Fitting a nanobody to the helices of CbpM

How does a protein grip a surface that is acidic in one place, basic in another and greasy in between? That is the problem posed by a helical site on the chaperone modulatory protein CbpM from Acetobacteraceae. Its charged side chains are already comfortable in water, so a binder that covers them has to compensate for the water it displaces.

The target sequence is: MITLETLCVRIGNVPVADVQEWIDSDWLRPEGARGHYLFREIDEARAHLIRELREDMGINDEGMPVILSLLDQLYAARRQMRRLREAISVPRENELRSRVRALLASMHD

The starting nanobody is: QLQLVESGGGLVQAGGSMRLSCAASRNEYFDYLGWHRQAPGKQRELVAKIEDGKTTYADSVKGRFTISRDNTKNTVYLQMNSLKVEDTAVYYCAAETLAGLRSYWGQGTQVTVSS

Co-folded model of the target and the binder:
């Protein structure tokens, strides 16, 4: 895990105030509380995406929650499709049924 | 704009080794990093990739080539050992962000293996 200051440097020297605003807007959800946040690798990845969307694609504050939700869904769908492709590559049909069953079970909460 | 710049190519004797580097102009979270190559008169083909933390190699290079990354330098490497004349090609670095919605390619670097 890393601190807020370290995160800001890693994502391209984004001002701490900007990242705090992202947390206040619920675009990022780190562990801990104000002044003592801890960021996991998944939080750092999300911060990179937010910066790319704002700076390279010009997404405004009103669009950000919508695009982040859609990206979350797209990442989930791509992950599930990769798992399905791996199951389909099984040489024997009984192995295919077992792998597909396991994949579908992993997709449930 | 994010740019990928390959380096390390050139002329090498068969049986030799060479290391290619691909530097990203900015620190980014990449969903995909890969090396592709195109030999004269042939279609571009995947050589090696890192996707979802998993490395994958083309059969023709398994055991001879190694892909790796250094996140602190925003760089991906291709270590090529036991080079063959058939490995002669232009080598391209490729990367993806935003779940594959954004793709980036380098300009390519020539690798020539002489017998």
């Amino acid at each position: 895990m890393i601190t807020l200051e370290t995160l800001c440097v890693r994502i391209g020297n984004v001002p701490v105030a900007d990242v705090q605003e992202w947390i206040d807007s619920d675009w990022l959800r780190p562990e801990g509380a104000r002044g003592h946040y801890l960021f996991r690798e998944i939080d750092e990845a999300r911060a990179h995406l937010i910066r790319e969307l704002r700076e390279d694609m010009g997404i405004n504050d009103e669009g950000m929650p919508v695009i982040l939700s859609l990206l979350d869904q797209l990442y989930a769908a791509r992950r599930q499709m990769r798992r399905l492709r791996e199951a389909i590559s099984v040489p024997r049909e009984n192995e295919l049924r077992s792998r597909v069953r396991a994949l579908l079970a992993s997709m449930h909460d | 704009q994010l740019q990928l710049v390959e380096s390390g190519g050139g002329l090498v004797q068969a049986g030799g080794s060479m290391r290619l580097s691909c530097a990203a102009s900015r620190n980014e979270y990449f969903d995909y990093l890969g090396w592709h190559r195109q030999a004269p008169g042939k279609q571009r083909e995947l050589v090696a990739k890192i996707e979802d933390g998993k490395t994958t190699y083309a059969d023709s290079v398994k055991g001879r080539f190694t892909i790796s990354r250094d996140n602190t330098k925003n760089t991906v490497y291709l270590q090529m050992n036991s080079l063959k004349v058939e490995d002669t090609a232009v080598y391209y670095c490729a990367a993806e962000t935003l779940a594959g919605l954004r793709s980036y390619w380098g300009q390519g670097t020539q690798v020539t293996v002489s017998s």

All structures here are computed, and every change in binding is a prediction model's judgment of the interface, with nothing measured. Residues are numbered sequentially along each chain, without an antibody numbering scheme.

At the start, the nanobody's CDR1 loop reaches from the target's Arg51 and Asp56 across to its Tyr75. CDR2 meets target Arg82, while CDR3 sets Leu98, Ala99 and Leu101 against the target's leucines. We compare each mutant with the best design so far, which we call the template.

We begin with E28H+E96D, which is predicted to improve binding greatly. In CDR1, Glu28 forms a salt bridge with target Arg51, but also sits near the target's acidic Glu52 and Asp56. Histidine gives up the bridge, lies against Glu52 and hydrogen-bonds to it. Elsewhere, binder Tyr29 gains contact with target Tyr75, and binder Leu98 with target Met57. Position 96 in CDR3 has no steady target contact either way, so relief of repulsion at 28 is the likelier explanation, though the swaps are not separated. This mutant becomes the template.

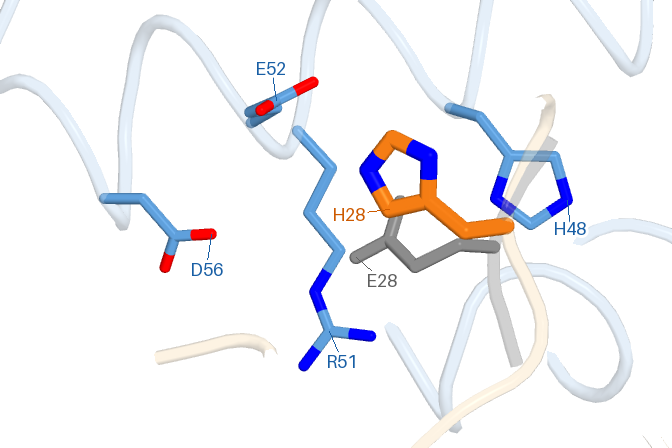
The E28H swap beside target His48, Arg51, Glu52 and Asp56, with the old side chain in gray, the new one in orange and target residues in blue. Only one of the repeated predictions is pictured each time, with dashes for its possible hydrogen bonds; the discussion ignores those that don't recur across predictions.

With Y32L+L101D, computed binding goes down sharply. Binder Tyr32 has no steady target contact, whereas Leu101 in CDR3 rests on target Leu74. The mutant cannot be placed reliably, so we can only reason from the old contacts. A carboxylate is probably a poor neighbor for leucine, but losing Tyr32 might also disturb the nanobody's own loops.

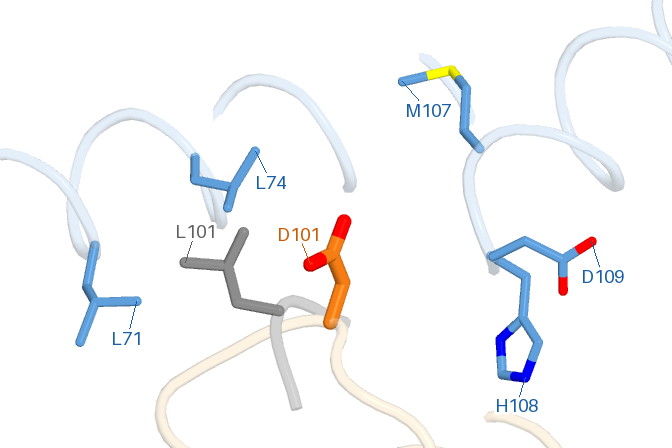
L101D, with the mutant laid onto the template's pose, near target Leu71, Leu74, Met107, His108 and Asp109.

Y29P+L98F is a much poorer predicted binder. In the template, Tyr29 lies against target Ala45 and Tyr75, and Leu98 nestles among target Leu49, Glu52, Leu53, Met57 and Leu71. No dependable arrangement emerges for the mutant. Proline removes a broad ring and restricts the CDR1 backbone, while phenylalanine may be too bulky for the leucine's niche. Either could be responsible.

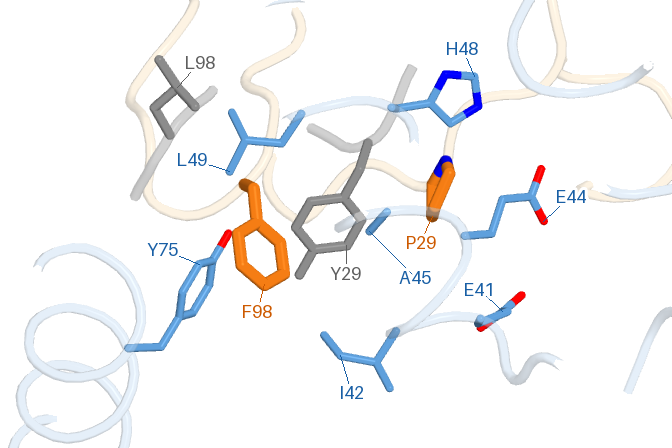
Y29P and L98F among target residues including Ala45, His48, Leu49 and Tyr75.

Next comes E51H+A99N, and the modelled interface deteriorates badly. Glu51 in CDR2 pairs with target Arg78. Ala99 in CDR3 fits against target Leu74 and Tyr75, with backbone hydrogen bonds to Tyr75 and Arg78. The mutant's position is uncertain, but histidine removes the negative charge, and asparagine plausibly crowds a place where the backbone comes very close to the target.

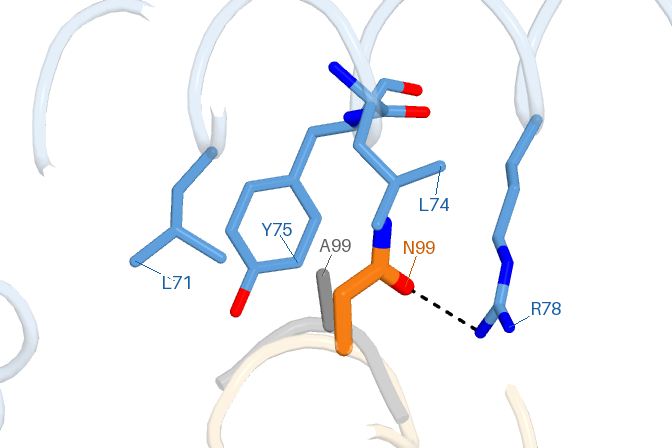
A99N with target Leu71, Leu74, Tyr75 and Arg78.

The single swap Y104H is predicted to be very harmful. Tyr104 in CDR3 hydrogen-bonds to target Glu52, and with histidine there the model finds no convincing complex. Histidine can donate a hydrogen bond too, but it is shorter and may fail to reach, or may support the loop less well.

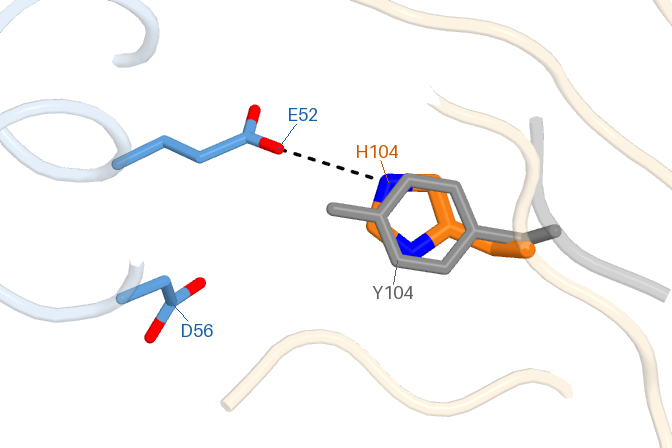
Y104H near target Glu52 and Asp56.

With H28Y+K54H, the modelled interface improves. Binder Tyr28 still lies against target Glu52, and it trades histidine's hydrogen bond there for contact and a hydrogen bond with target Asp56. In CDR2, Lys54 loses its salt bridge to target Glu86, while the new histidine hydrogen-bonds to Glu86 and target Arg82 and leans on that arginine. Salt bridges also appear from binder Arg26 to target Glu55 and from binder Asp52 to target Arg78, and binder Tyr29 reaches target Leu49. Longer reach at 28 and less positive charge beside Arg82 could both contribute. We carry both swaps forward in the template.

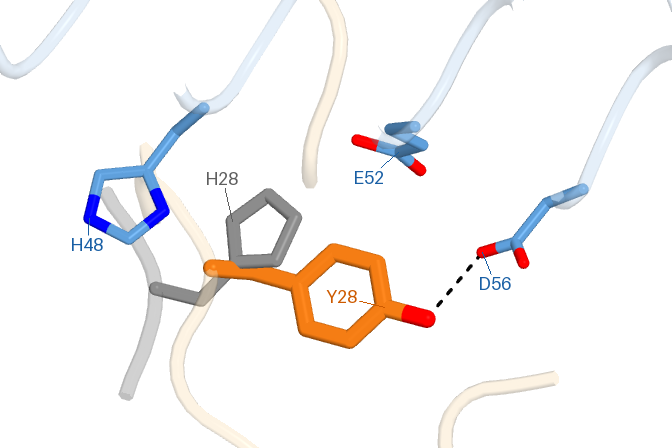
H28Y with target His48, Glu52 and Asp56.

Y28I+D31E is predicted to impair binding severely, and it yields no trustworthy structure. Isoleucine lacks the ring and hydroxyl that binder Tyr28 presents to target Glu52 and Asp56. Asp31, also in CDR1, touches and hydrogen-bonds to target Tyr75, and glutamate keeps its charge but may overshoot. We cannot divide the blame between them.

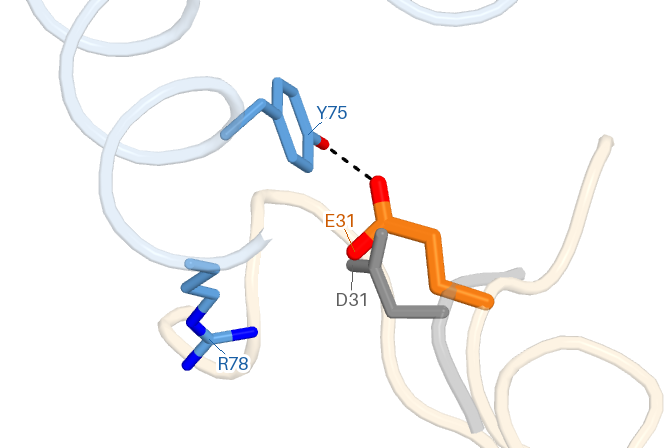
D31E beside target Tyr75 and Arg78.

For R26L+Y28F, computed binding falls a long way. Binder Arg26 forms salt bridges with target Glu55 and Asp56, despite lying near target Arg51. Leucine cannot make those bridges, and phenylalanine at 28 lacks the hydroxyl that bonds to Asp56. The new contacts are too uncertain to read, but both swaps withdraw polar partners from the same acidic patch, which may explain the loss.

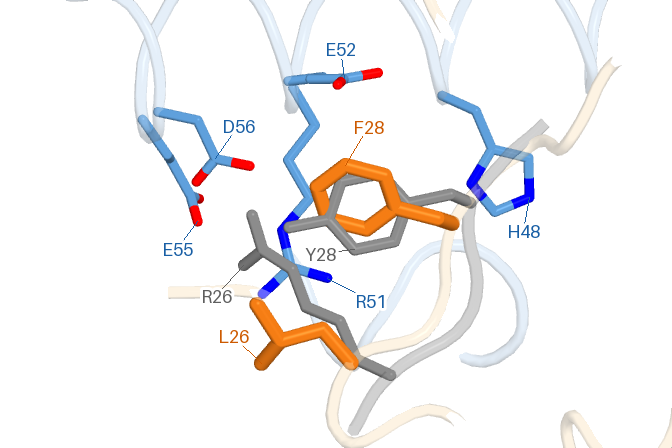
R26L and Y28F, with the mutant laid onto the template's pose, beside target His48, Arg51, Glu52, Glu55 and Asp56.

N27T+L98I makes a far poorer predicted binder, with no well-defined placement. In the template, Asn27 touches target His48, and Leu98 contacts target Glu52, Leu53, Met57 and Leu71. Both replacements branch right next to the backbone. Isoleucine is as greasy as leucine, so any cost at 98 is presumably one of shape, although the threonine could equally be at fault.

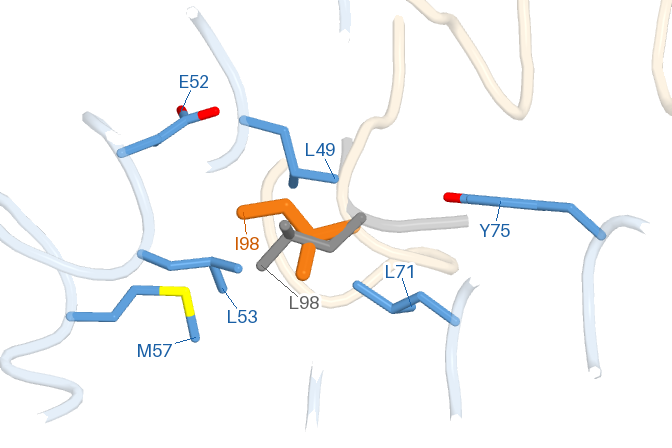
L98I among target Leu49, Glu52, Leu53, Met57, Leu71 and Tyr75.

Now take Y28R alone, which is predicted to impair binding. Arginine keeps the contact with target Glu52 and replaces tyrosine's hydrogen bond with salt bridges to target Glu55 and Asp56. However, it also approaches the target's positive Arg51, while binder Arg26 moves away from Arg51 and loses its own bridge to Glu55. The new arginine seems largely to take over its neighbor's role, at the price of an aromatic ring. New salt bridges need not add up to a net gain.

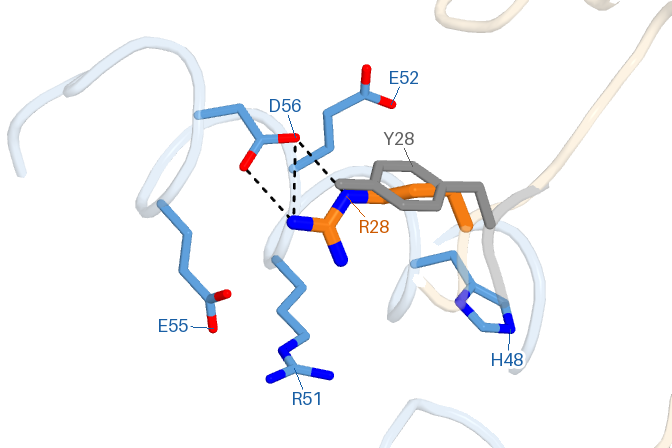
Y28R with target His48, Arg51, Glu52, Glu55 and Asp56.

T56D is predicted to be helpful. Thr56 in the nanobody's CDR2 has no steady target contact, whereas aspartate there forms a salt bridge with target Arg82. Binder Arg102 also settles against the target's own Asp56, and binder Lys49 comes near Arg82, a meeting of like charges that is evidently tolerated. The likely benefit is that an idle position gains a complementary charge without giving up a contact. This mutant is our new template.

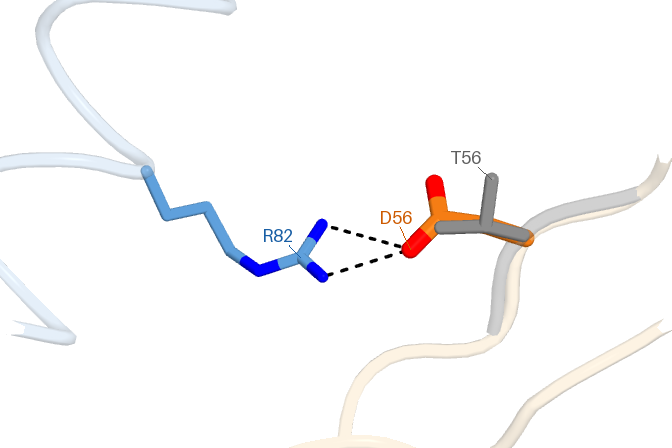
T56D beside target Arg82, with the old binder laid onto the new pose.

With Y28L, the modelled interface deteriorates greatly, and the nanobody no longer has a clear seat on the target. Its Tyr28 lies against target Glu52 and hydrogen-bonds to target Asp56, while leucine offers bulk without a flat face or a donor. This single swap shows that the position matters to the prediction, and suggests that plain hydrocarbon is a poor match for these acids.

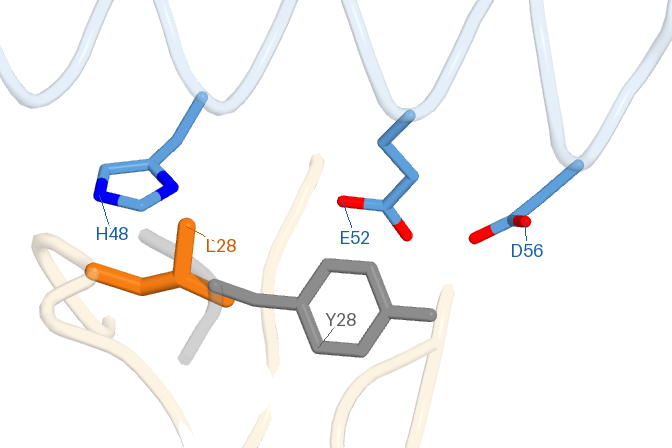
Y28L near target His48, Glu52 and Asp56.

Y28T+R102L sends computed binding steeply down. Arg102 in CDR3 forms salt bridges with target Glu52 and Asp56 and lies along Asp56 and Met57, so it shares its acidic partners with binder Tyr28. The mutant's geometry is unresolved. Threonine is probably too short to stand in for tyrosine, and leucine has no charge to offer.

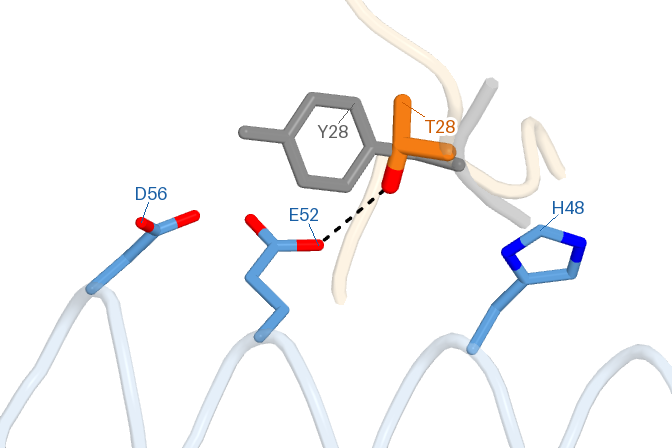
Y28T with target His48, Glu52 and Asp56.

H54E+R102L is predicted to be strongly harmful. Binder His54 rests on target Arg82, while the glutamate that replaces it sits near the like-charged target Glu86. Binder Leu102 loses the arginine's salt bridges and only grazes target Glu52 and Met57. Among other shifts, binder Asp52 gains a bridge to Arg82, but binder Asp31 loses its bridge to target Arg78, and binder Tyr29 leaves target Leu49. From this mutant alone, either swap could be the cause.

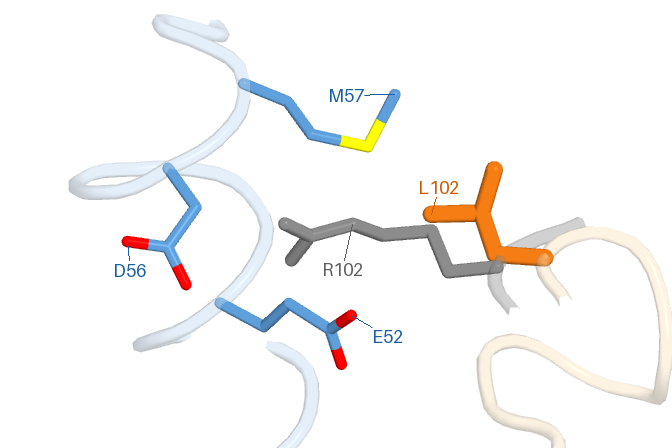
R102L beside target Glu52, Asp56 and Met57.

H54E by itself is predicted to be harmless, leaving computed binding about level. Glutamate lies against target Arg82 as histidine does, without forming a salt bridge. That tolerance points toward R102L as the main trouble in the preceding pair. The template keeps His54.

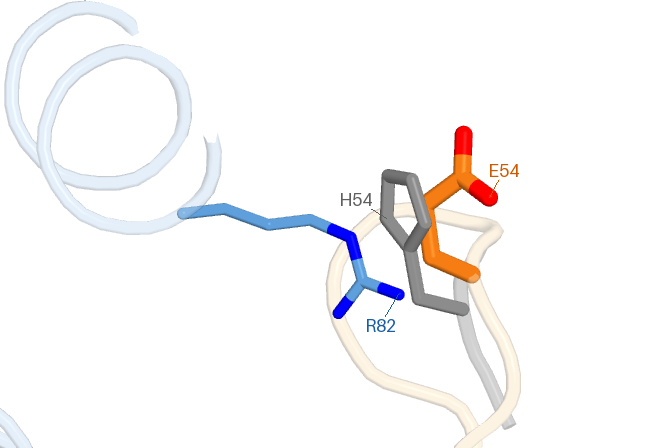
H54E next to target Arg82.

D52Y+T97Y is predicted to impair binding heavily. In the template, Asp52 of CDR2 pairs with target Arg78, and Thr97 of CDR3 touches and hydrogen-bonds to target Glu52. No credible complex results from the swaps. Each puts a large ring in place of a small polar group, so crowding and lost polar contacts are both plausible causes.

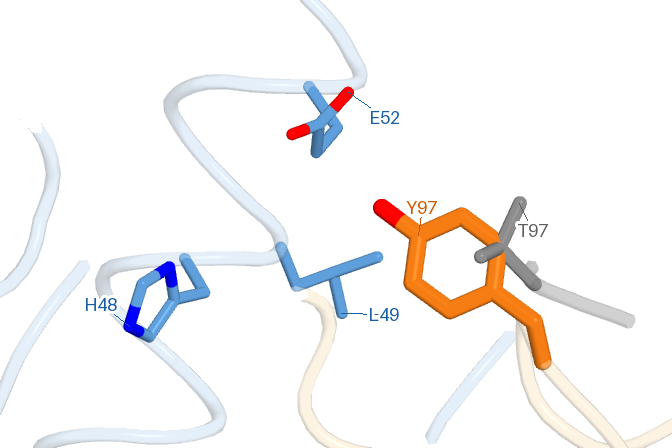
T97Y with target His48, Leu49 and Glu52.

Y29F+R102K is a much poorer predicted binder. Binder Phe29 retains tyrosine's contacts with target Ala45, His48 and Tyr75, but loses Leu49. Binder Lys102 keeps a positive charge yet merely brushes target Glu52, with the salt bridges gone. CDR2 shifts too, as its Glu51 and His54 let go of target Arg82 and its Asp52 takes hold. Arginine's broad, forked tip may span the target's acids in a way lysine cannot, though the missing hydroxyl at 29 may also count.

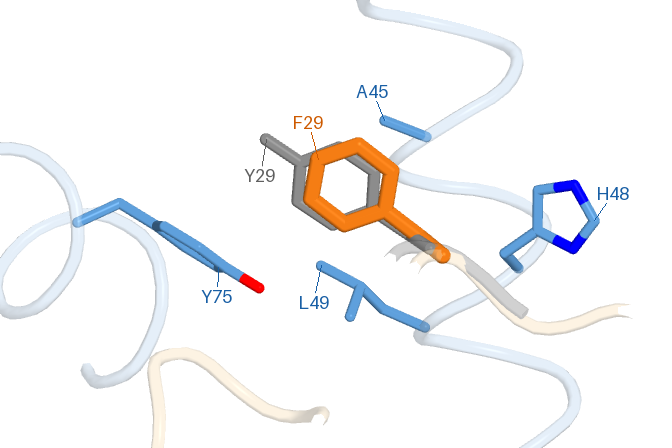
Y29F among target Ala45, His48, Leu49 and Tyr75.

Under Y28I+T97V, computed binding drops sharply, and the model cannot settle on a placement. Valine is nearly the shape of binder Thr97 but lacks the hydroxyl that bonds to target Glu52. Isoleucine likewise removes the group that links binder Tyr28 to target Asp56. Covering carboxylates without offering them donors is probably costly, though the share due to T97V is unknown.

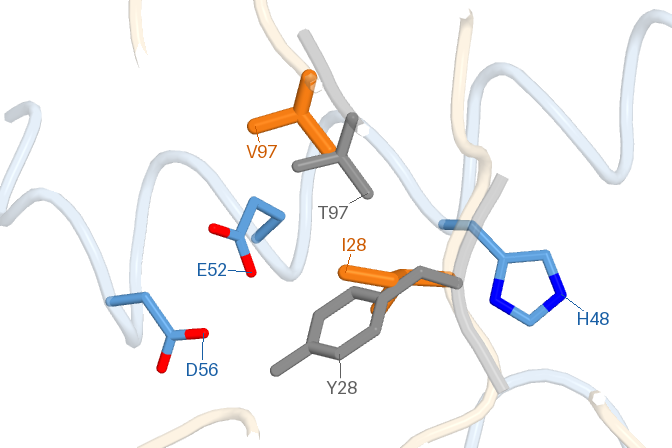
Y28I and T97V near target His48, Glu52 and Asp56.

R102L on its own is predicted to be very harmful. The binder's salt bridges to target Glu52 and Asp56 vanish, and leucine makes only glancing contact with Glu52 and Met57. A new backbone hydrogen bond between binder Asn27 and target His48 does not compensate. This swap is therefore enough for a large predicted loss, most likely because the position needs both reach and charge.

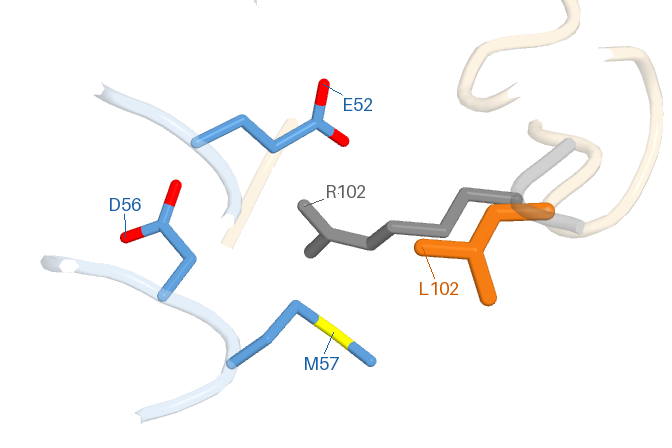
R102L with target Glu52, Asp56 and Met57.

The best design overall is the template that emerges from T56D. It differs from the start by E28Y+K54H+T56D+E96D, and it is a far better predicted binder, with a confidently modelled interface.

Its sequence is: QLQLVESGGGLVQAGGSMRLSCAASRNYYFDYLGWHRQAPGKQRELVAKIEDGHTDYADSVKGRFTISRDNTKNTVYLQMNSLKVEDTAVYYCAADTLAGLRSYWGQGTQVTVSS

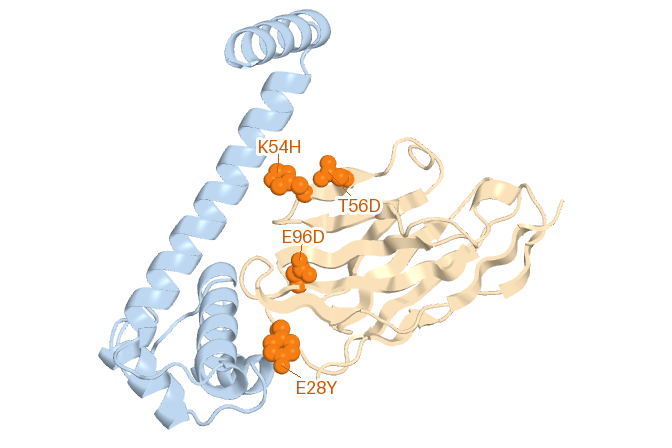
The whole final complex, with the target in pale blue, the binder in pale orange and the side chains that differ from the start as orange spheres.

So what does this target want from a binder? At its acidic patch, Glu52 and Asp56, the predictions favor hydrogen-bond donors of a suitable shape. The clearest cases, each backed by a single swap, are binder Tyr28, Arg102 and Tyr104, although Tyr104 shows no steady target contact in the final model. Tyrosine at 28 fares better than arginine and much better than leucine. Binder Thr97 serves the same patch, but is tested only in pairs of swaps.

At the target's basic patch, Arg78 and Arg82, the predictions favor carboxylates. Binder Asp56 has direct support, and Asp31, Glu51 and Asp52 also form salt bridges there, while position 54 accepts either histidine or glutamate. Between the patches, binder Tyr29, Leu98 and the small Ala99 cover the hydrophobic surface, and the paired swaps that disturb them all fare badly.

The predictions thus argue against putting hydrocarbon in place of the donors that face the target's acids and, more tentatively, against an acid at binder position 28 or added charge and bulk in the closely fitted middle. They favor keeping that middle intact and matching the target's charges around it.